Fitting an antibody to an acidic site on spermine/spermidine acetyltransferase

A surface that mixes carboxylates with exposed hydrophobic side chains poses two problems at once. Covering the greasy parts is favorable, but every acid buried along the way loses water and needs another partner. This site on a Bacillota spermine/spermidine acetyltransferase has such a mix, with aromatic residues on a helix and acidic ones on nearby strands and loops.

The target sequence is: MVRLAEVTADNWYQVAKLKFADSQKGFVALNSFSLAQAHYMPHCMPLAVYDDDTLVGFCMYGLDPEDGQYWIMRLMVDEKFQSRGYGRKAMELVLGIIRKDACGHAVYLSSEPENAWGKALYESLGFIPDGRVIDGEIVYKLEY

The starting antibody Fv is: VH: QVQLQESGPGLVKPSETLSLTCTVSGFSVLFYKLHWVRQAPGKGLEWLGVIYFRDKTHYNTPFTSRLTISVDTSKNQFSLKLSSVTAADTAVYYCARISRSSDTHWGQGTLVTVSS VL: EIVLTQSPDFQSVTPKEKVTITCRASQSIKNSLHWYQQKPDQSPKLLIKHASTLASGIPSRFSGSGSGTDFTLTINSLEAEDAATYYCQQSLNLLWTFGQGTKLEIK

Modelled complex:
């Protein structure tokens, strides 16, 4: 069963050592960078992705103070666990967390046009480009 | 509130290295794409380069051999070094970034004169 | 490289008149075109983002239009304080480029 968990003293190193698949390299910050970001920007919520007791991936989301909107900022699945639906399941769980916020109406993310894996996943979840491109990244929106 | 401010020597001798620092507040230099732009007296705006994720850079083609952009996380600063300067490098230098709301934030600019 | 070409380079205009400045991109940049006002000894000030969205605090006499390769900044009923140089900028990718600028003077 896919589940999200806190990143803690017990698992942070294993999260940091997760390896990007070739399809994700160059499009997603290293997990160690994201964990440092979450330390200094407490609205960023880093989460480990487990299948039962097996660590398979990492994601991060948060309510961004610059625009007051929820963003999914990071999503990766370890190279050993590709093509098993873990990316989709992790996204569905994160969206479930965000939807429980009574003040929220939308979730945003951005991605480089060359990130074909991300584009296919986000569109399959119902994300639609919102018309913006910010520093080379297409902004996607999911309304609920 | 997001703020950026450039600092550095106002005068640099030809053939030496121009070195500038952008000090930021309201955000961390680690987590945003950070740009340098310059403007020669009476001329237009010229993009120099960008740094993000601490050490990933893209430089404008004419500057690729002379320009280095770097980050100092301990001081929440990012910097520009431009080597082998000439009088053509005399300009006001700006640091800038784009926010999540698509607004741009600019420093006030600092004039650097290249002269003997 | 995406080249932005503004027109005109310079214009001297009478207060209360309508002013139009154009920016043409060498390839499609969709709506990733932004307009700036710059007064002497000041940093650029954002006027219009993403072709047509007015930036916060900017008077409604400013407007933008266009998409793809052809963009227009319009100033309705010009005021004396609008004397400045105007630049277009694209951010379709990380490699920003700017138009050469349009200087407006008030008669």
């Amino acid at each position: 069963m896919v589940r999200l968990a806190e990143v803690t003293a017990d698992n942070w190193y294993q999260v940091a050592k997760l390896k990007f698949a070739d399809s994700q390299k160059g499009f997603v910050a290293l997990n160690s960078f994201s964990l440092a970001q979450a330390h200094y920007m407490p609205h960023c919520m880093p989460l480990a992705v487990y299948d039962d007791d097996t660590l398979v991936g990492f994601c991060m989301y948060g309510l961004d103070p610059e625009d007051g909107q929820y963003w999914i900022m990071r999503l990766m699945v370890d190279e050993k666990f590709q093509s098993r639906g873990y990316g989709r399941k992790a996204m569905e769980l994160v969206l479930g967390i965000i939807r429980k916020d009574a003040c929220g109406h939308a979730v945003y993310l951005s991605s480089e046009p060359e990130n074909a894996w991300g584009k296919a996943l986000y569109e399959s979840l119902g994300f639609i480009p919102d018309g913006r491109v910010i520093d080379g990244e297409i902004v996607y929106k999911l309304e609920y | 509130q997001v703020q950026l401010q450039e600092s550095g020597p106002g005068l640099v001798k030809p053939s030496e290295t121009l070195s500038l620092t952008c000090t930021v507040s309201g955000f961390s230099v680690l987590f945003y794409k950070l740009h340098w732009v310059r403007q020669a007296p009476g001329k237009g705006l010229e993009w120099l380069g960008v740094i993000y994720f601490r050490d990933k850079t893209h430089y404008n083609t004419p500057f690729t051999s002379r320009l280095t952009i770097s980050v100092d996380t301990s001081k929440n600063q990012f910097s520009l070094k431009l080597s082998s300067v000439t009088a053509a490098d005399t300009a006001v230098y700006y640091c800038a970034r784009i926010s999540r709301s698509s607004d741009t934030h600019w420093g006030q600019g600092t004039l650097v004169t290249v002269s003997s | 490289e995406i080249v932005l070409t503004q027109s005109p380079d310079f214009q001297s205009v009478t207060p209360k008149e309508k002013v139009t400045i154009t920016c043409r991109a060498s390839q499609s940049i969709k709506n990733s075109l932004h307009w700036y006002q710059q007064k002497p000894d000041q940093s650029p000030k954002l006027l219009i983002k993403h072709a047509s969205t007015l930036a916060s605090g900017i008077p409604s006499r400013f407007s933008g239009s266009g998409s793809g390769t052809d963009f227009t900044l319009t100033i309705n009923s010009l005021e004396a304080e609008d004397a400045a140089t105007y630049y277009c900028q694209q951010s379709l990718n990380l490699l920003w480029t700017f138009g050469q600028g349009t200087k407006l003077e008030i008669k």

All structures and binding effects here come from a prediction model, so they are plausible guesses rather than measurements. Antibody residues carry HC or LC for the heavy or light chain, and unprefixed residues belong to the target. Numbering is sequential along each chain.

The first design makes the mutation HC R100K. This CDR-H3 arginine forms a salt bridge with Asp64, lies against Glu66, Asp67 and Trp71, and has backbone hydrogen bonds to Glu66 and Arg132. Predicted binding is about the same, so the starting design remains the running best. Lysine reproduces those contacts, suggesting that either long, positive side chain suits this acidic patch.

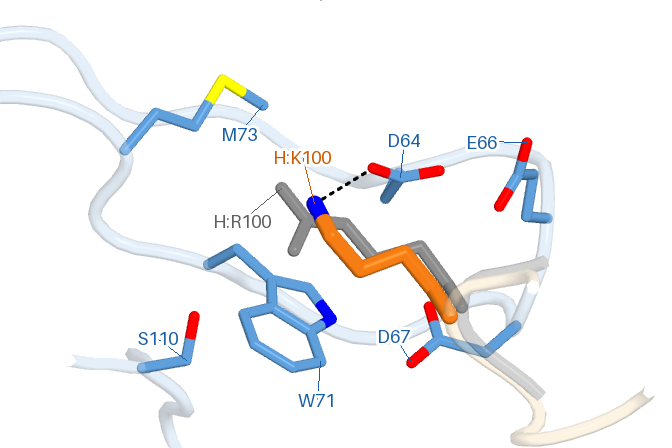
HC R100K is shown near Asp64, Glu66, Asp67 and Trp71, with the old side chain gray, the new one orange and target residues blue. These views use one predicted model apiece and draw its polar contacts as dashes; the text counts only contacts that most of the models share.

HC F53A removes a CDR-H2 ring that rests on Ala29. The design is predicted to bind far more weakly and is dropped. It has no reliable bound structure to inspect, but alanine may offer too little packing or too little support for the loop's shape.

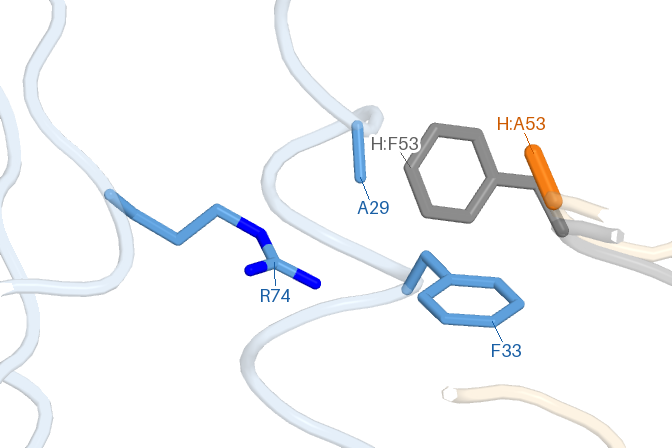
HC F53A is overlaid on the earlier pose, beside Ala29, Phe33 and Arg74.

HC K33E reverses a charge in CDR-H1, where the lysine pairs with Glu137 and hydrogen bonds to the backbone of Asp135. This is predicted to impair binding severely. The variant cannot be placed with confidence, though repulsion is a likely cause: glutamate would give up the salt bridge and face acidic neighbors.

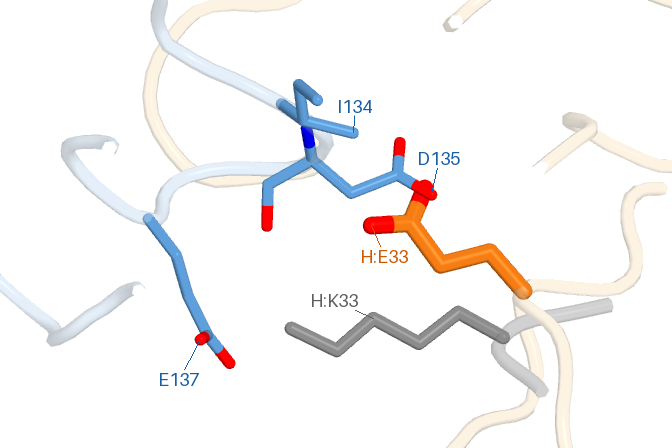
HC K33E is laid onto the earlier pose near Ile134, Asp135 and Glu137.

Next comes HC F53Y + HC I98R + LC N31K. The original residues touch Ala29, pack against Ile134 and hydrogen bond to the Gly131 backbone, respectively. The result is a much poorer predicted binder, with no dependable pose. Putting a charge against hydrophobic Ile134 could be costly, but the three effects cannot be separated.

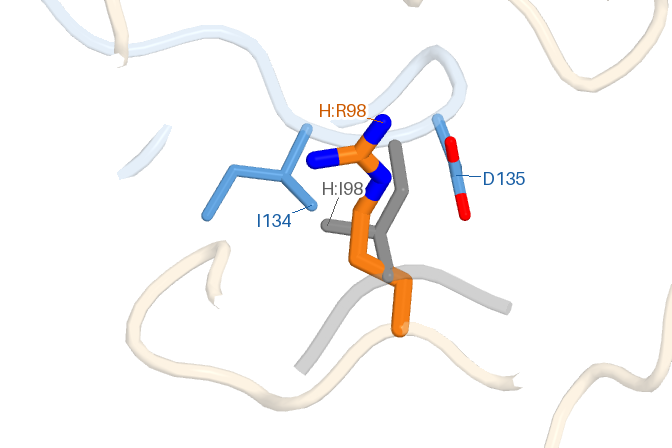
HC I98R appears with Ile134 and Asp135.

HC H35N + HC R100F + LC H50K replaces a hydrogen bond partner of Asp135, the arginine paired with Asp64, and a histidine lying against Arg132. Together these are predicted to weaken binding greatly, and the bound arrangement is uncertain. Any of them might contribute: asparagine may not reach Asp135, phenylalanine cannot form a salt bridge, and lysine brings positive charge toward Arg132.

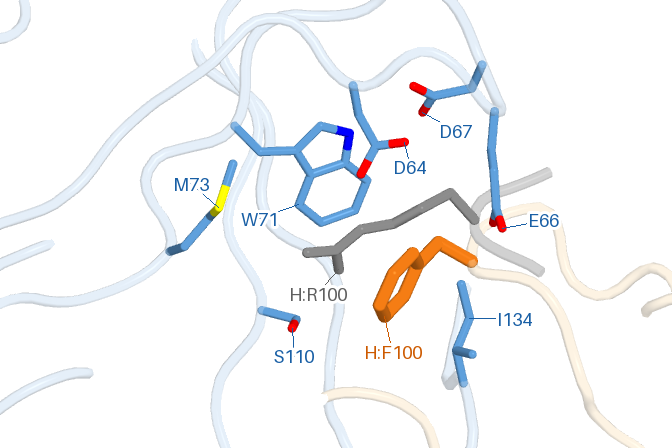
HC R100F is superimposed on the earlier pose among Asp64, Glu66, Asp67 and Trp71.

In HC S99R + LC N93S + LC W96N, the first two positions start with only glancing contacts, HC Ser99 at Glu66 and Ile134, and LC Asn93 at Asp135 and Gly136. LC Trp96 hydrogen bonds to Asp135. This design is predicted to bind much more weakly, leaving the start as the running best. No convincing complex emerges. Losing the tryptophan's bond and bulk is one possible cause, and crowding by the arginine is another.

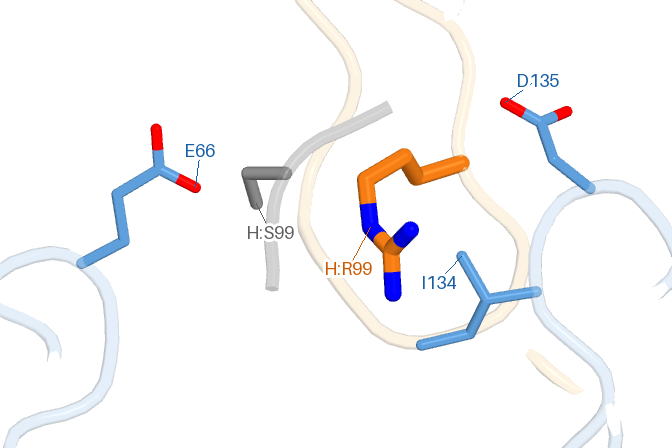
HC S99R is placed on the earlier pose beside Glu66, Ile134 and Asp135.

HC R54E reverses the charge of a CDR-H2 residue that only grazes Phe33. It is predicted to improve binding and becomes the running best. The glutamate hydrogen bonds to the backbone of the target's Leu30 and packs against that residue and Phe33. A carboxylate can accept a hydrogen bond from a backbone NH, which arginine's side chain cannot, and this may explain the gain.

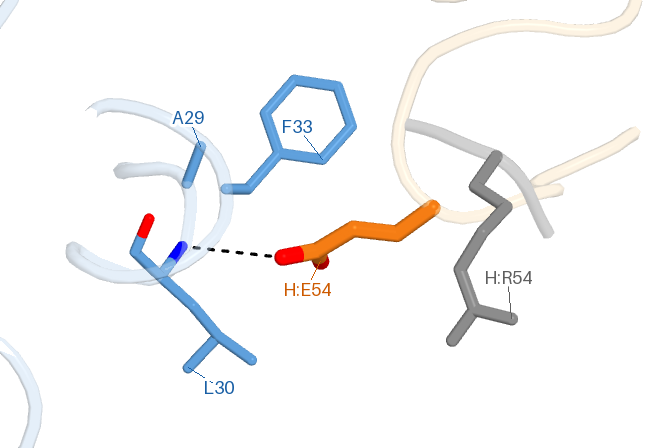
HC R54E is shown with the target's Ala29, Leu30 and Phe33.

On that background, HC L30Y + HC F53L changes a leucine touching Phe33 and a phenylalanine now touching both Ala29 and Phe33. The pair is predicted to weaken binding and is not kept. HC Tyr30 meets Ala29 and Phe33 and bonds to the target's Leu30 backbone, while HC Leu53 lies against Gly26, Phe27 and Ala29. HC Phe31 finds new neighbors but leaves Met41, and HC Arg100 loses its packing with Glu66 and Asp67. The antibody seems to shift, gaining local contacts at a cost to the acidic patch.

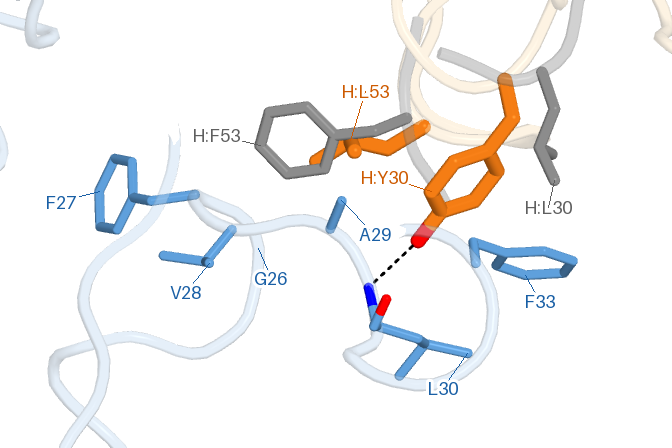
HC L30Y + HC F53L is shown near the target's Gly26, Phe27, Ala29, Leu30 and Phe33, with the old binder laid onto the new pose.

HC S99N enlarges a CDR-H3 serine that just brushes Glu66. This is a poorer predicted binder than the running best, so the serine stays. Both the asparagine and HC Tyr32 gain hydrogen bonds to Glu66. However, HC Ile98 leaves Ile134, and HC Arg100 loses its packing with Asp64 and its backbone bond to Glu66. The new bonds apparently do not repay the disturbance to the loop.

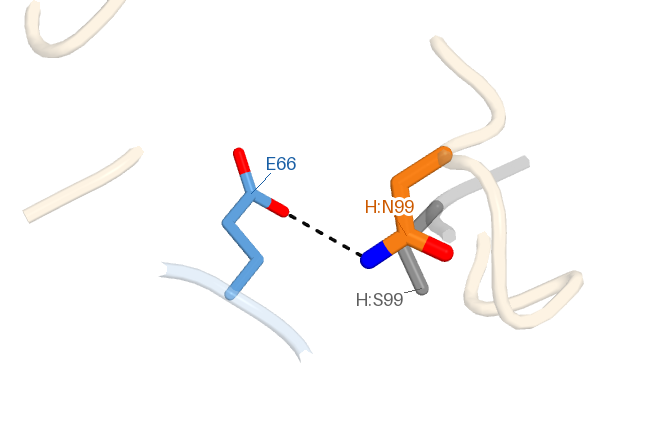
HC S99N is drawn beside Glu66.

LC L92Y alters a CDR-L3 leucine that sits against Val133 and shares a backbone hydrogen bond with Gly136. Predicted binding is essentially unchanged, and the mutation is not carried forward. Tyrosine keeps both interactions, and LC Ser91 adds a backbone bond to Gly136. There seems to be room for a ring here, but little reward for it.

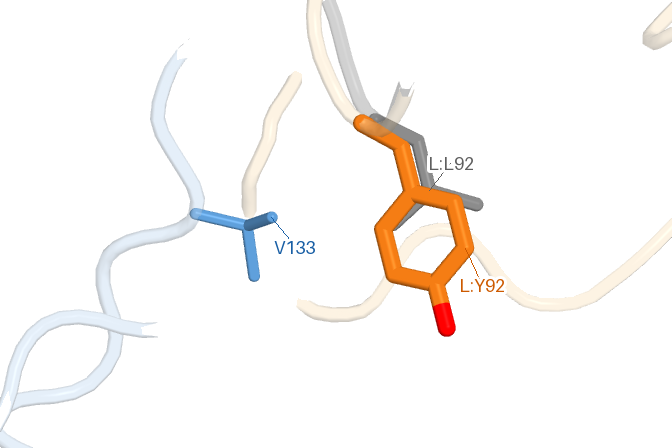
LC L92Y is shown next to Val133.

HC L30A + HC Y52V + LC N31K changes a leucine on Phe33, a tyrosine with no lasting target contact, and the asparagine bonded to the Gly131 backbone. The design is predicted to bind more tightly, and all three mutations join HC R54E in the running best. HC Ala30 only skims Phe33, while neither HC Val52 nor LC Lys31 holds a steady contact. The contacts do not explain this gain, and no single mutation can take the credit.

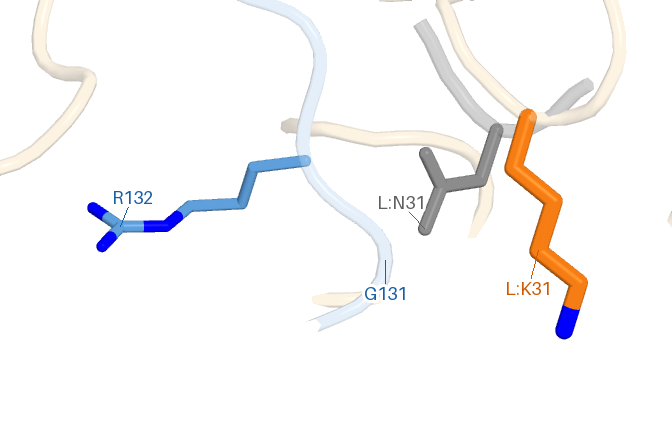
LC N31K appears with Gly131 and Arg132.

HC R100F + LC L92F replaces the arginine paired with Asp64 and a leucine that now only lightly touches Val133 and Gly136. The combination is predicted to impair binding sharply and is discarded. HC Phe100 packs against Trp71, Ser110, Ile134, Glu137 and Val139, but the Asp64 salt bridge and the backbone bond to Glu66 are gone. LC Phe92 contacts Val133 and Gly136 much as the tolerated tyrosine does. Suspicion therefore falls mainly on removing the positive charge from the acidic patch, although that change is not tested alone.

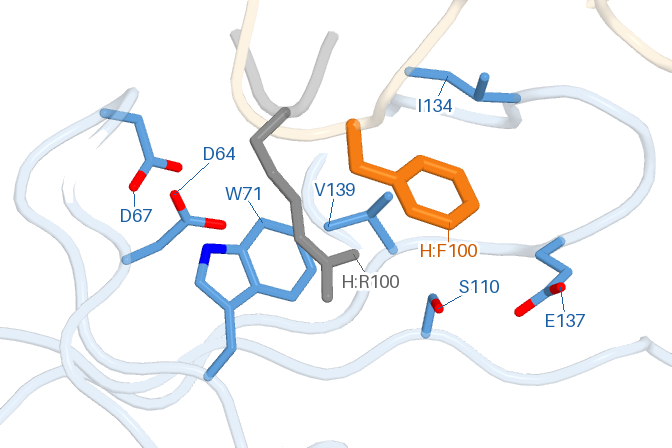
HC R100F is shown among Asp64, Trp71, Ser110, Ile134, Glu137 and Val139.

HC S101L + LC I29V + LC L92Y involves residues with little direct contact. HC Ser101 brushes Glu66, Asp67 and Arg132, LC Ile29 has no consistent target partner, and LC Leu92 grazes Val133 and Gly136. It is a far poorer predicted binder, with no trustworthy pose, and the running best stands. Since LC L92Y alone is neutral on an earlier background, the likelier causes are a greasy leucine among charged residues or altered packing within CDR-L1.

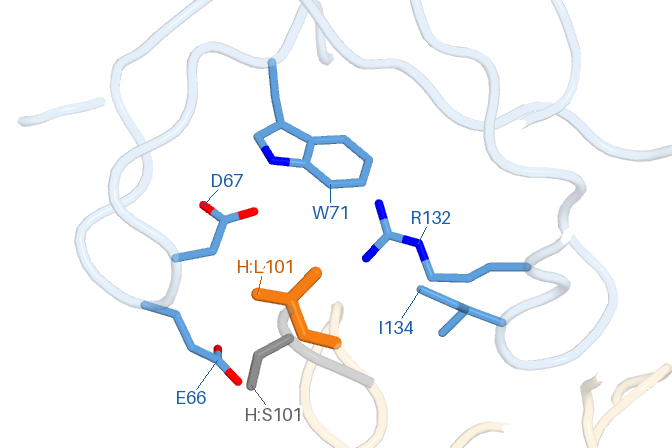
HC S101L is drawn near Glu66, Asp67, Trp71 and Arg132.

HC S28I + HC F53P changes a CDR-H1 serine with no stable target contact and the CDR-H2 phenylalanine, which now rests on Phe33. This is predicted to strengthen binding greatly, and it becomes the running best. HC Ile28 reaches Tyr40, HC Pro53 keeps the contact with Phe33, and HC Glu54 now packs against Ala29. Isoleucine plausibly covers exposed aromatic surface, while proline may brace the loop in a way that alanine and leucine cannot. Their separate contributions are unknown.

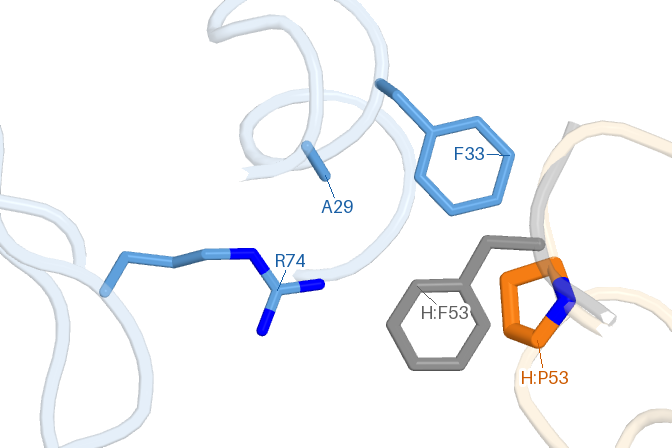
HC F53P is shown with Ala29, Phe33 and Arg74.

That design is the best overall and is predicted to bind far more tightly than the start. It carries HC S28I + HC L30A + HC Y52V + HC F53P + HC R54E + LC N31K.

Its sequence is: VH: QVQLQESGPGLVKPSETLSLTCTVSGFIVAFYKLHWVRQAPGKGLEWLGVIVPEDKTHYNTPFTSRLTISVDTSKNQFSLKLSSVTAADTAVYYCARISRSSDTHWGQGTLVTVSS VL: EIVLTQSPDFQSVTPKEKVTITCRASQSIKKSLHWYQQKPDQSPKLLIKHASTLASGIPSRFSGSGSGTDFTLTINSLEAEDAATYYCQQSLNLLWTFGQGTKLEIK

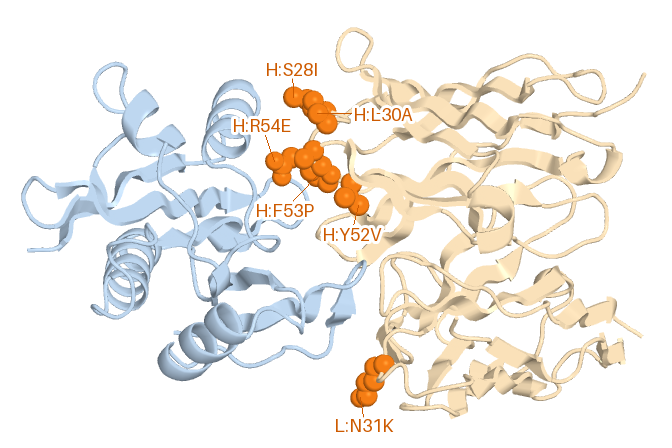
The whole final complex has the target in pale blue, the antibody in pale orange and side chains that differ from the start as orange spheres.

On the acidic part of this target, the predictions favor keeping positive charges and hydrogen bond donors in place. HC position 100 suits arginine or lysine opposite Asp64, HC Arg97 pairs with Glu66, and HC Lys33 pairs with Glu137. HC His35 and LC Trp96 hydrogen bond to Asp135. Beside them, hydrophobic side chains cover the strand, with HC Ile98 on Ile134 and leucine or tyrosine at LC position 92 on Val133.

Around the helix, the predictions favor nonpolar packing: HC Ile28 on Tyr40, HC Phe31 and HC Pro53 on Phe33, and HC Tyr32 on Met41, with glutamate preferred to arginine at HC position 54. They argue against an acid at HC position 33 or alanine at HC position 53 and, less directly, against stripping Asp64 or Asp135 of their partners. They also discourage extra contacts that come at the expense of CDR-H3's fit to the acidic patch.